# Designing a minibinder against D,D-heptose 1,7-bisphosphate phosphatase

The surface this binder covers is an exposed strand edge, flanked by helices and loops, on a D,D-heptose 1,7-bisphosphate phosphatase from the DPANN group. The 63-residue minibinder lays its first strand along that edge, with its second strand and its helix reaching the surrounding surface.

Target sequence: MNKAVFLDRDGTINVDTGYLHKKKDFELIPGVIEALAELSKTDFKIIIITSQSGIGRGYFTEEDYYNLTEYMLSLMREKGIKIDGMYFCPHHPEKAVGKYKIVCDCRKPKIGMIECAAAEHDIDLSQSYVIGDKTADIEMGRRAGCKSILVKTGKAGEDDEFDIAPYYVGKTLKEAIEKILIENG

Starting binder: MKRYFIFAVPVGDKLRRVSGEREEGRVSLTYRSPRTGELVRAEFPEEDFEEEIRRVARELRRR

Predicted structure:
Amino acid sequence: MNKAVFLDRDGTINVDTGYLHKKKDFELIPGVIEALAELSKTDFKIIIITSQSGIGRGYFTEEDYYNLTEYMLSLMREKGIKIDGMYFCPHHPEKAVGKYKIVCDCRKPKIGMIECAAAEHDIDLSQSYVIGDKTADIEMGRRAGCKSILVKTGKAGEDDEFDIAPYYVGKTLKEAIEKILIENG
Amino acid sequence: MKRYFIFAVPVGDKLRRVSGEREEGRVSLTYRSPRTGELVRAEFPEEDFEEEIRRVARELRRR
Repeated sequence: MNKAVFLDRDGTINVDTGYLHKKKDFELIPGVIEALAELSKTDFKIIIITSQSGIGRGYFTEEDYYNLTEYMLSLMREKGIKIDGMYFCPHHPEKAVGKYKIVCDCRKPKIGMIECAAAEHDIDLSQSYVIGDKTADIEMGRRAGCKSILVKTGKAGEDDEFDIAPYYVGKTLKEAIEKILIENG
Repeated sequence: MKRYFIFAVPVGDKLRRVSGEREEGRVSLTYRSPRTGELVRAEFPEEDFEEEIRRVARELRRR
């Protein structure tokens, strides 16, 4: 079985601008490239788990998401970073429209995206990490049986949706990855 | 109740998309074959979920 690092995108990898969907607005948080390049030298699967309710709310499209994601992947590949999987949830049970207005398994803190990733990549969740800037990310990690690391970028846990007890708190994704590398070294 | 999910398999700079639905012990996956370009729908029982997700992801990684 493999080990994974599950990453939130907005507020953890890139600056969170709210409903980010355009390449011109995409900005990596300082230190992210270096940290992910180091993580890419290990056997950890690197998997992005992202909430994209802006799609369901009609603010932008799935194609906007794919175009931005392909741009991000091209920047990362140039730096030797491998991303093994991408999962997103466009749904919202109340504020979305059309087919996206549903109660789903994939809206954080539900673990449906992690369950799909674990199936795809043969992942041992007990040896795996979830890193995010929101309390829903940390609660999702707890429910999945992962070690949850809160970062103080983005919302910095101040969204206050859930009472959380993170395994570790880092200032940035770089600090969180350094912790992971040290304790798995 | 019906549970909808989406994932994507990175191949170079591109993403190959899968749409999924789970309901009453059944799962269906819809994706575009990278070999033929045709829309594929795979339906299977829930107990086959892990095997079928891996099979589809492997198919999507092929050149």

All structures and effects on binding here are computed, not measured, and reflect how a structure prediction model judges the interface. Each candidate changes the running best, initially the starting binder.

## The strands and their flanks

Problem: How does the binder fare with p.Arg17Gln in its second strand and p.Phe49Ile in its helix?

Solution: Predicted binding is reduced, so the starting design stays. There, Arg17 forms a salt bridge with target Glu63 and rests on Tyr66, while binder Phe49 covers target Cys116 and Ala119. The candidate cannot be placed reliably, and neither change can be blamed alone.

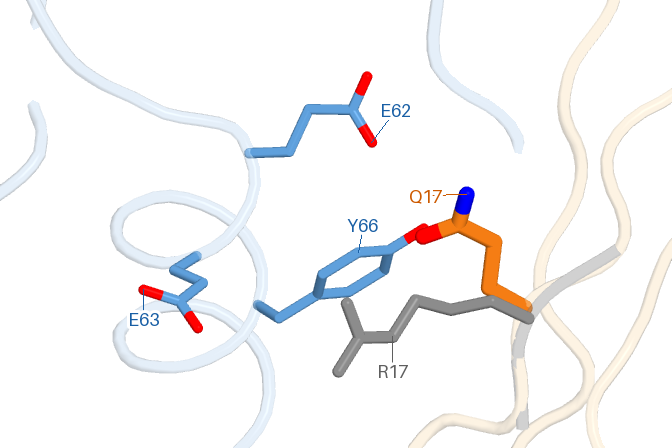
The change p.Arg17Gln, with the old side chain gray, the new one orange, and target Glu62, Glu63 and Tyr66 blue. Throughout, dashed lines are the polar contacts of just the one model drawn; only those that persist from model to model count as bonds in the text.

Problem: What does p.Tyr4Pro do in the first strand?

Solution: It greatly improves predicted binding and is carried forward. Tyrosine lies against target Ile102, whereas proline also reaches His91 and Cys104. Elsewhere, binder Phe7 gains target Cys116, although binder Glu50 now sits near the like-charged target Asp122. Proline's compact ring and restricted backbone may suit these target loops.

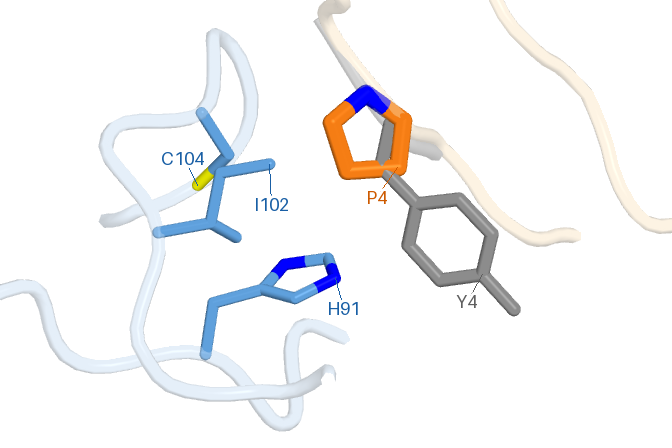
The change p.Tyr4Pro beside target His91, Ile102 and Cys104.

Problem: What follows from p.Arg17Val and p.Arg22Met in the second strand, with p.Arg54Asn in the helix?

Solution: Predicted binding is essentially unchanged, and the running best stands. Val17 keeps target Tyr66 but loses the Glu63 salt bridge, while binder position 22 remains peripheral. Asn54 trades arginine's bonds to target Asp122 and the Ala119 backbone for a hydrogen bond to the Glu120 backbone. These arginines appear replaceable here, unless opposing effects cancel.

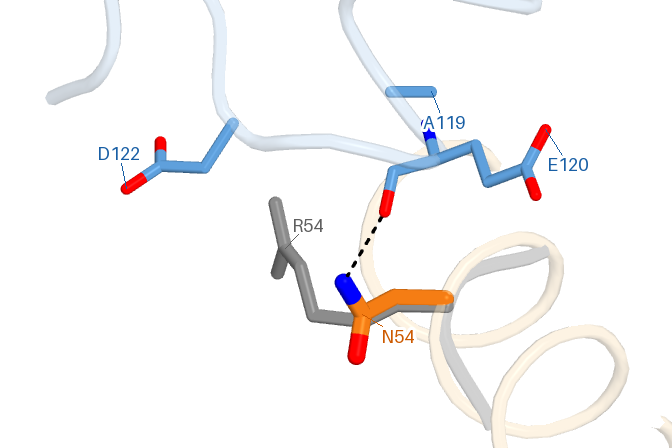
The change p.Arg54Asn near target Ala119, Glu120 and Asp122.

Problem: How does the first strand respond to p.Ala8Gln?

Solution: Predicted binding is sharply reduced, and alanine stays. Glutamine preserves the backbone hydrogen bond to target Met86, packs against Tyr65, Tyr66, Met86 and Phe88, and hydrogen-bonds to Tyr65. Binder Arg54 loses its salt bridge to target Asp122, but the contacts do not clearly explain so large a drop.

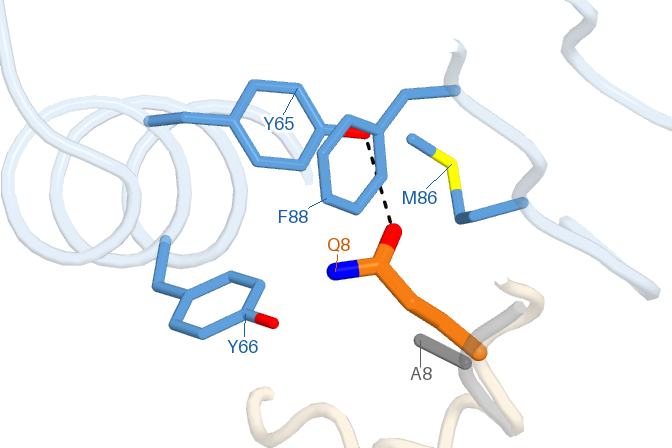
The change p.Ala8Gln among target Tyr65, Tyr66, Met86 and Phe88.

Problem: What is the effect of p.Ile6Leu, also in the first strand?

Solution: Predicted binding improves, making this the running best. Both side chains rest on target Phe88 and Pro90. Leucine branches farther from the backbone and may fit this nonpolar patch more comfortably.

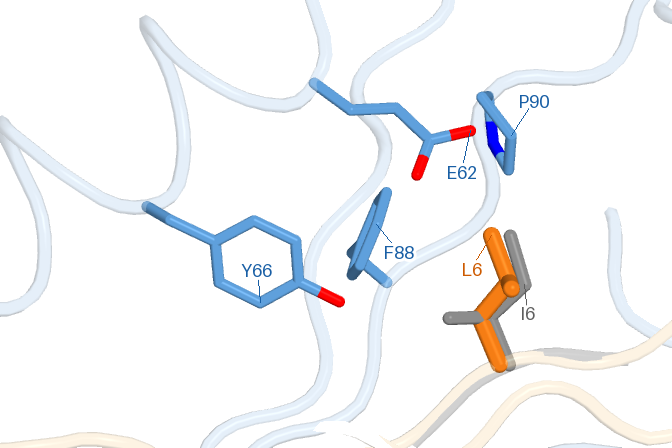
The change p.Ile6Leu with target Phe88 and Pro90.

Problem: What happens when p.Phe7Tyr and p.Val9Leu in the first strand join p.Arg61Trp in the helix?

Solution: The candidate is dropped, with predicted binding greatly reduced. In the running best, Phe7 lies against target Tyr87 and Cys116, binder Val9 grazes target Glu120, and binder Arg61 pairs with that glutamate. No dependable arrangement emerges afterward. Added bulk or the lost charge could be responsible.

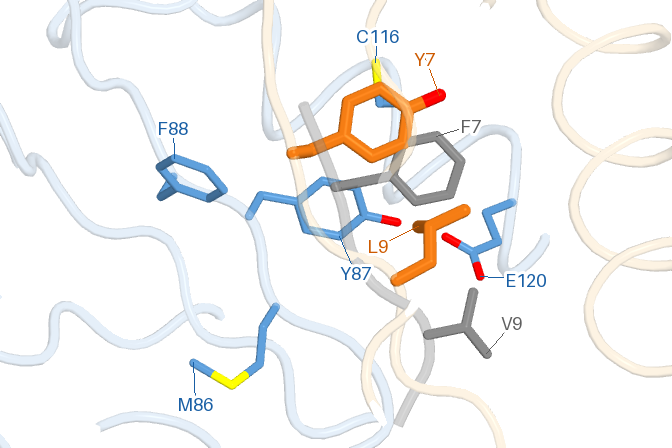
The changes p.Phe7Tyr and p.Val9Leu near target Tyr87, Cys116 and Glu120.

Problem: How does p.Arg17Phe fare in the second strand?

Solution: It strongly reduces predicted binding and is discarded. Phenylalanine keeps target Tyr66 and adds Phe88, but loses the Glu63 salt bridge. Binder Phe7 and Leu15 also lose target Cys116 and Met86, respectively. Since the valine candidate tolerates losing that bridge, the bulky ring may be displacing neighbouring contacts.

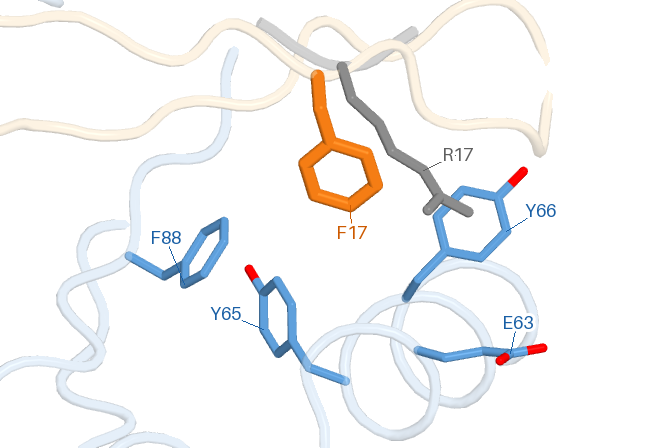
The change p.Arg17Phe beside target Glu63, Tyr66 and Phe88.

Problem: What comes of pairing p.Phe5Tyr in the first strand with p.Arg54Asn in the helix?

Solution: Predicted binding is much reduced, and neither is kept. Beforehand, Phe5 touches target Cys116 and binder Arg54 bonds to the backbone of target Ala119; afterward, the binder's placement is uncertain. Asn54 is tolerated in an earlier combination, which casts suspicion on tyrosine's hydroxyl without isolating it.

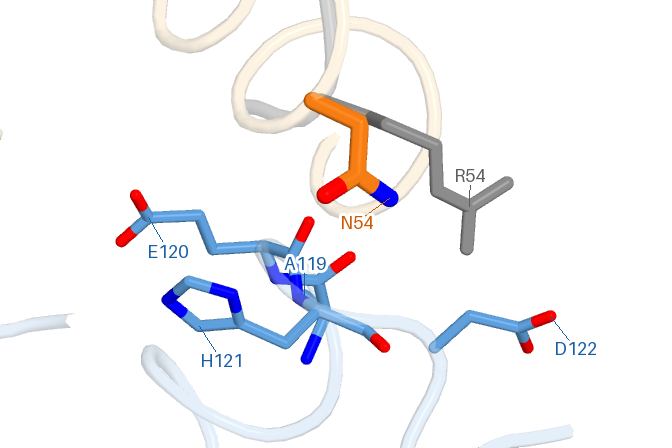
The change p.Arg54Asn, overlaid on the earlier design's pose, with target Ala119, Glu120, His121 and Asp122.

## The binder's loop and adjoining strands

Problem: What do p.Asp13Glu in the loop and p.Phe49Met in the helix do together?

Solution: They greatly reduce predicted binding and are set aside. Glu13 touches target Ser74 and Arg77 but lacks aspartate's salt bridge to the latter. Met49 only brushes target Cys116, where phenylalanine covers both it and Ala119, and binder Phe7 loses that cysteine too. Either site could account for the decline.

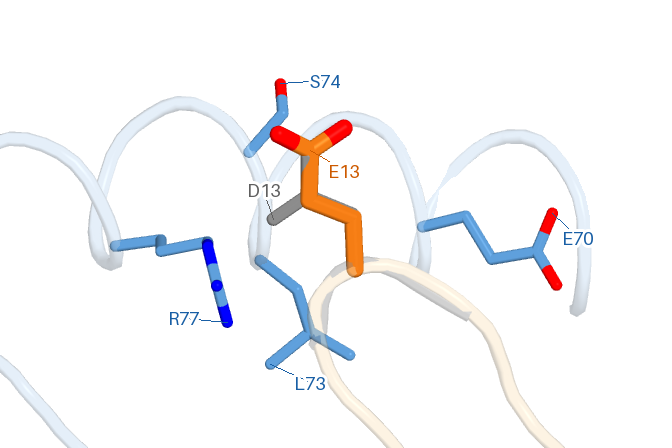
The change p.Asp13Glu near target Ser74 and Arg77.

Problem: How does the second strand respond to p.Leu15Met?

Solution: Predicted binding is steeply reduced, so leucine remains. Methionine retains target Tyr66, Thr69, Leu73 and Met86, and its backbone still bonds to Glu70, though packing on that glutamate disappears. Such similar contacts explain little; a flexible chain may fill the site less well than a branched one.

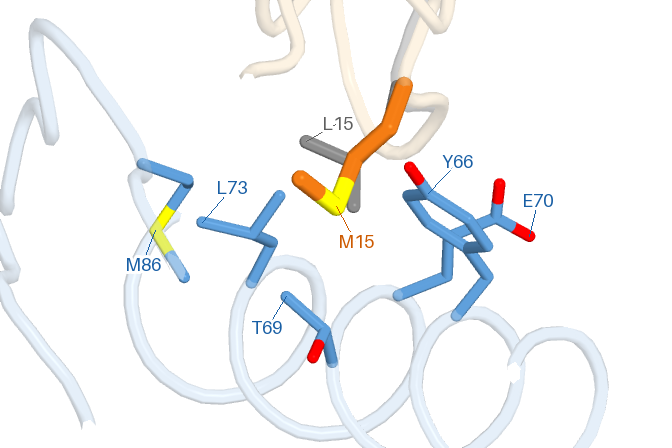
The change p.Leu15Met among target Tyr66, Thr69, Glu70, Leu73 and Met86.

Problem: What results from p.Ala8Gln in the first strand plus p.Val40Lys in the fourth?

Solution: Predicted binding is improved, and both enter the running best. Gln8 keeps the backbone bond to target Met86 and packs against Tyr66, Met86 and Phe88, this time without engaging Tyr65. Neither residue at binder position 40 contacts the target consistently. The contrast with glutamine's earlier result could reflect binder Lys40, the Leu6 now present, or both.

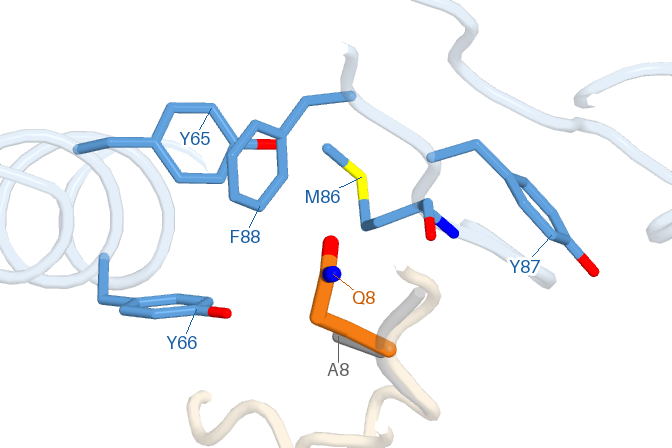
The change p.Ala8Gln with target Tyr65, Tyr66, Met86 and Phe88.

Problem: What does p.Pro10Gln do, toward the loop end of the first strand?

Solution: It reduces predicted binding and is not retained. Proline rests on target Asp84 and Gly85; glutamine touches Leu73 and Gly85 and bonds to the Ile83 and Gly85 backbones. Among other shifts, binder Pro4, Phe7 and Gln8 lose target His91, Glu120 and Tyr66, respectively, perhaps outweighing the new hydrogen bonds.

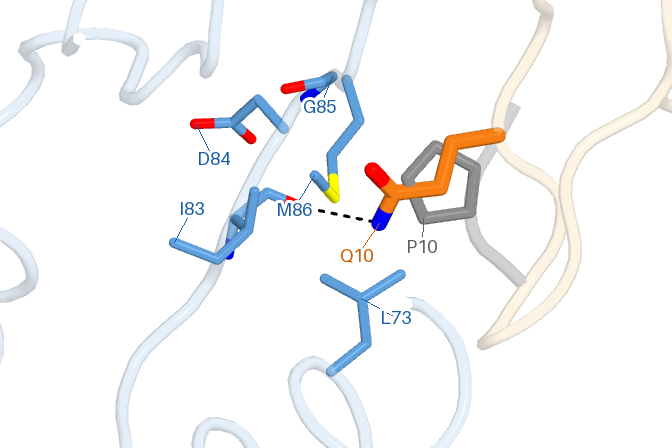
The change p.Pro10Gln beside target Leu73, Ile83, Asp84 and Gly85.

Problem: How does the loop take p.Asp13Leu?

Solution: With predicted binding greatly reduced, the running best holds. Leucine lies against target Glu70, Leu73 and Ser74 but gives up the Arg77 salt bridge. The backbone of binder Leu15 also loses its bond to target Glu70. Here the added packing apparently cannot repay the lost polar contacts.

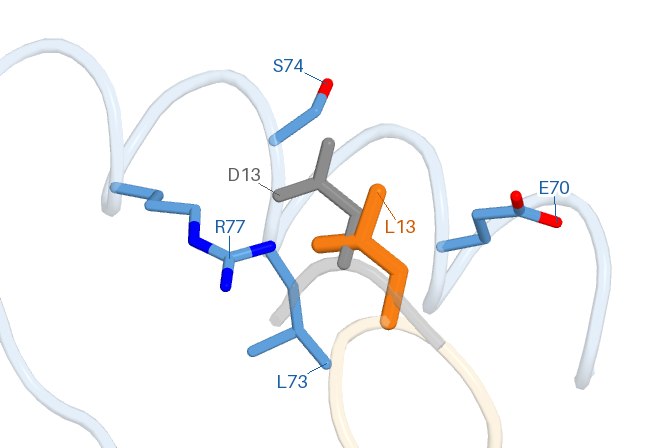
The change p.Asp13Leu near target Glu70, Leu73, Ser74 and Arg77.

Problem: What happens when p.Pro10Gln and p.Asp13Leu are combined with p.Glu50Ala in the helix?

Solution: Predicted binding improves, and all three are carried forward. Gln10 bonds to the backbones of target Ile83, Gly85 and Met86, while binder Leu13 spans target Glu70, Leu73, Ser74 and Arg77. Ala50 keeps target Ala119 and removes a charge seen earlier near target Asp122. The first two changes each fare poorly alone, so they may cooperate or depend on the alanine.

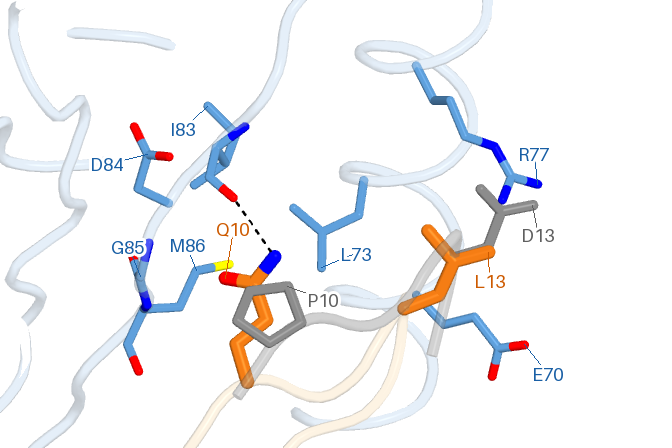
The changes p.Pro10Gln and p.Asp13Leu with target Leu73, Arg77, Ile83, Gly85 and Met86.

Problem: What is the effect of p.Arg3Tyr in the first strand with p.Leu13Ser in the loop?

Solution: Predicted binding is greatly reduced, and both are rejected. Tyr3 still touches target Asp105 but cannot form arginine's salt bridge. Ser13 retains only target Glu70, which loses its salt bridge to binder Lys14. Lost charge pairing and lost packing may both contribute.

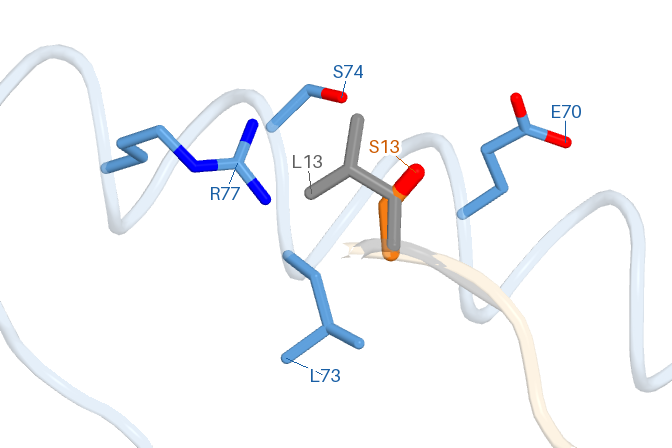
The change p.Leu13Ser beside target Glu70, Leu73, Ser74 and Arg77.

## The whole interface

The overall best design carries p.Tyr4Pro, p.Ile6Leu, p.Ala8Gln, p.Pro10Gln, p.Asp13Leu, p.Val40Lys and p.Glu50Ala. Its interface is modelled with confidence, and predicted binding is greatly improved over the start.

Final binder: MKRPFLFQVQVGLKLRRVSGEREEGRVSLTYRSPRTGELKRAEFPEEDFAEEIRRVARELRRR

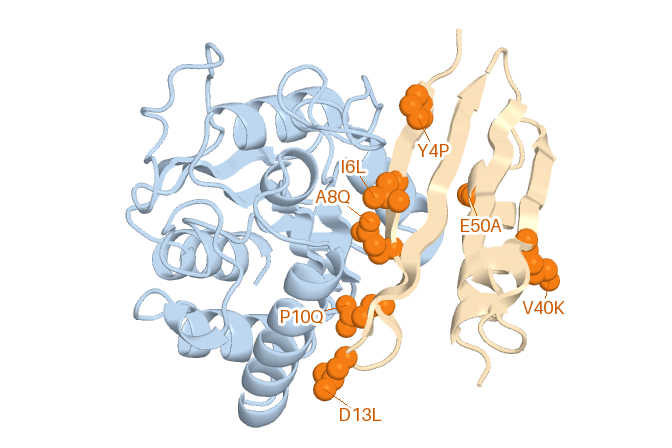
The final complex, with the target pale blue, the binder pale orange and side chains that differ from the start as orange spheres.

The predictions favor a binder strand with well-fitted nonpolar side chains: Pro4 against target Ile102, Leu6 against target Pro90, and Phe5 and Phe7 joining the helix's Phe49 around target Cys116. Binder Leu15 suits the patch at target Tyr66 and Met86. Around this core, binder Arg3, Lys14 and Arg61 meet target Asp105, Glu70 and Glu120, although none is tested alone.

Binder Gln8 and Gln10, which bond to the target backbone, and Leu13 on the target helix are favored only in combination with other changes. The predictions argue against introducing them singly, against phenylalanine at binder position 17 or methionine at 15, and against assuming that extra contacts make a better design.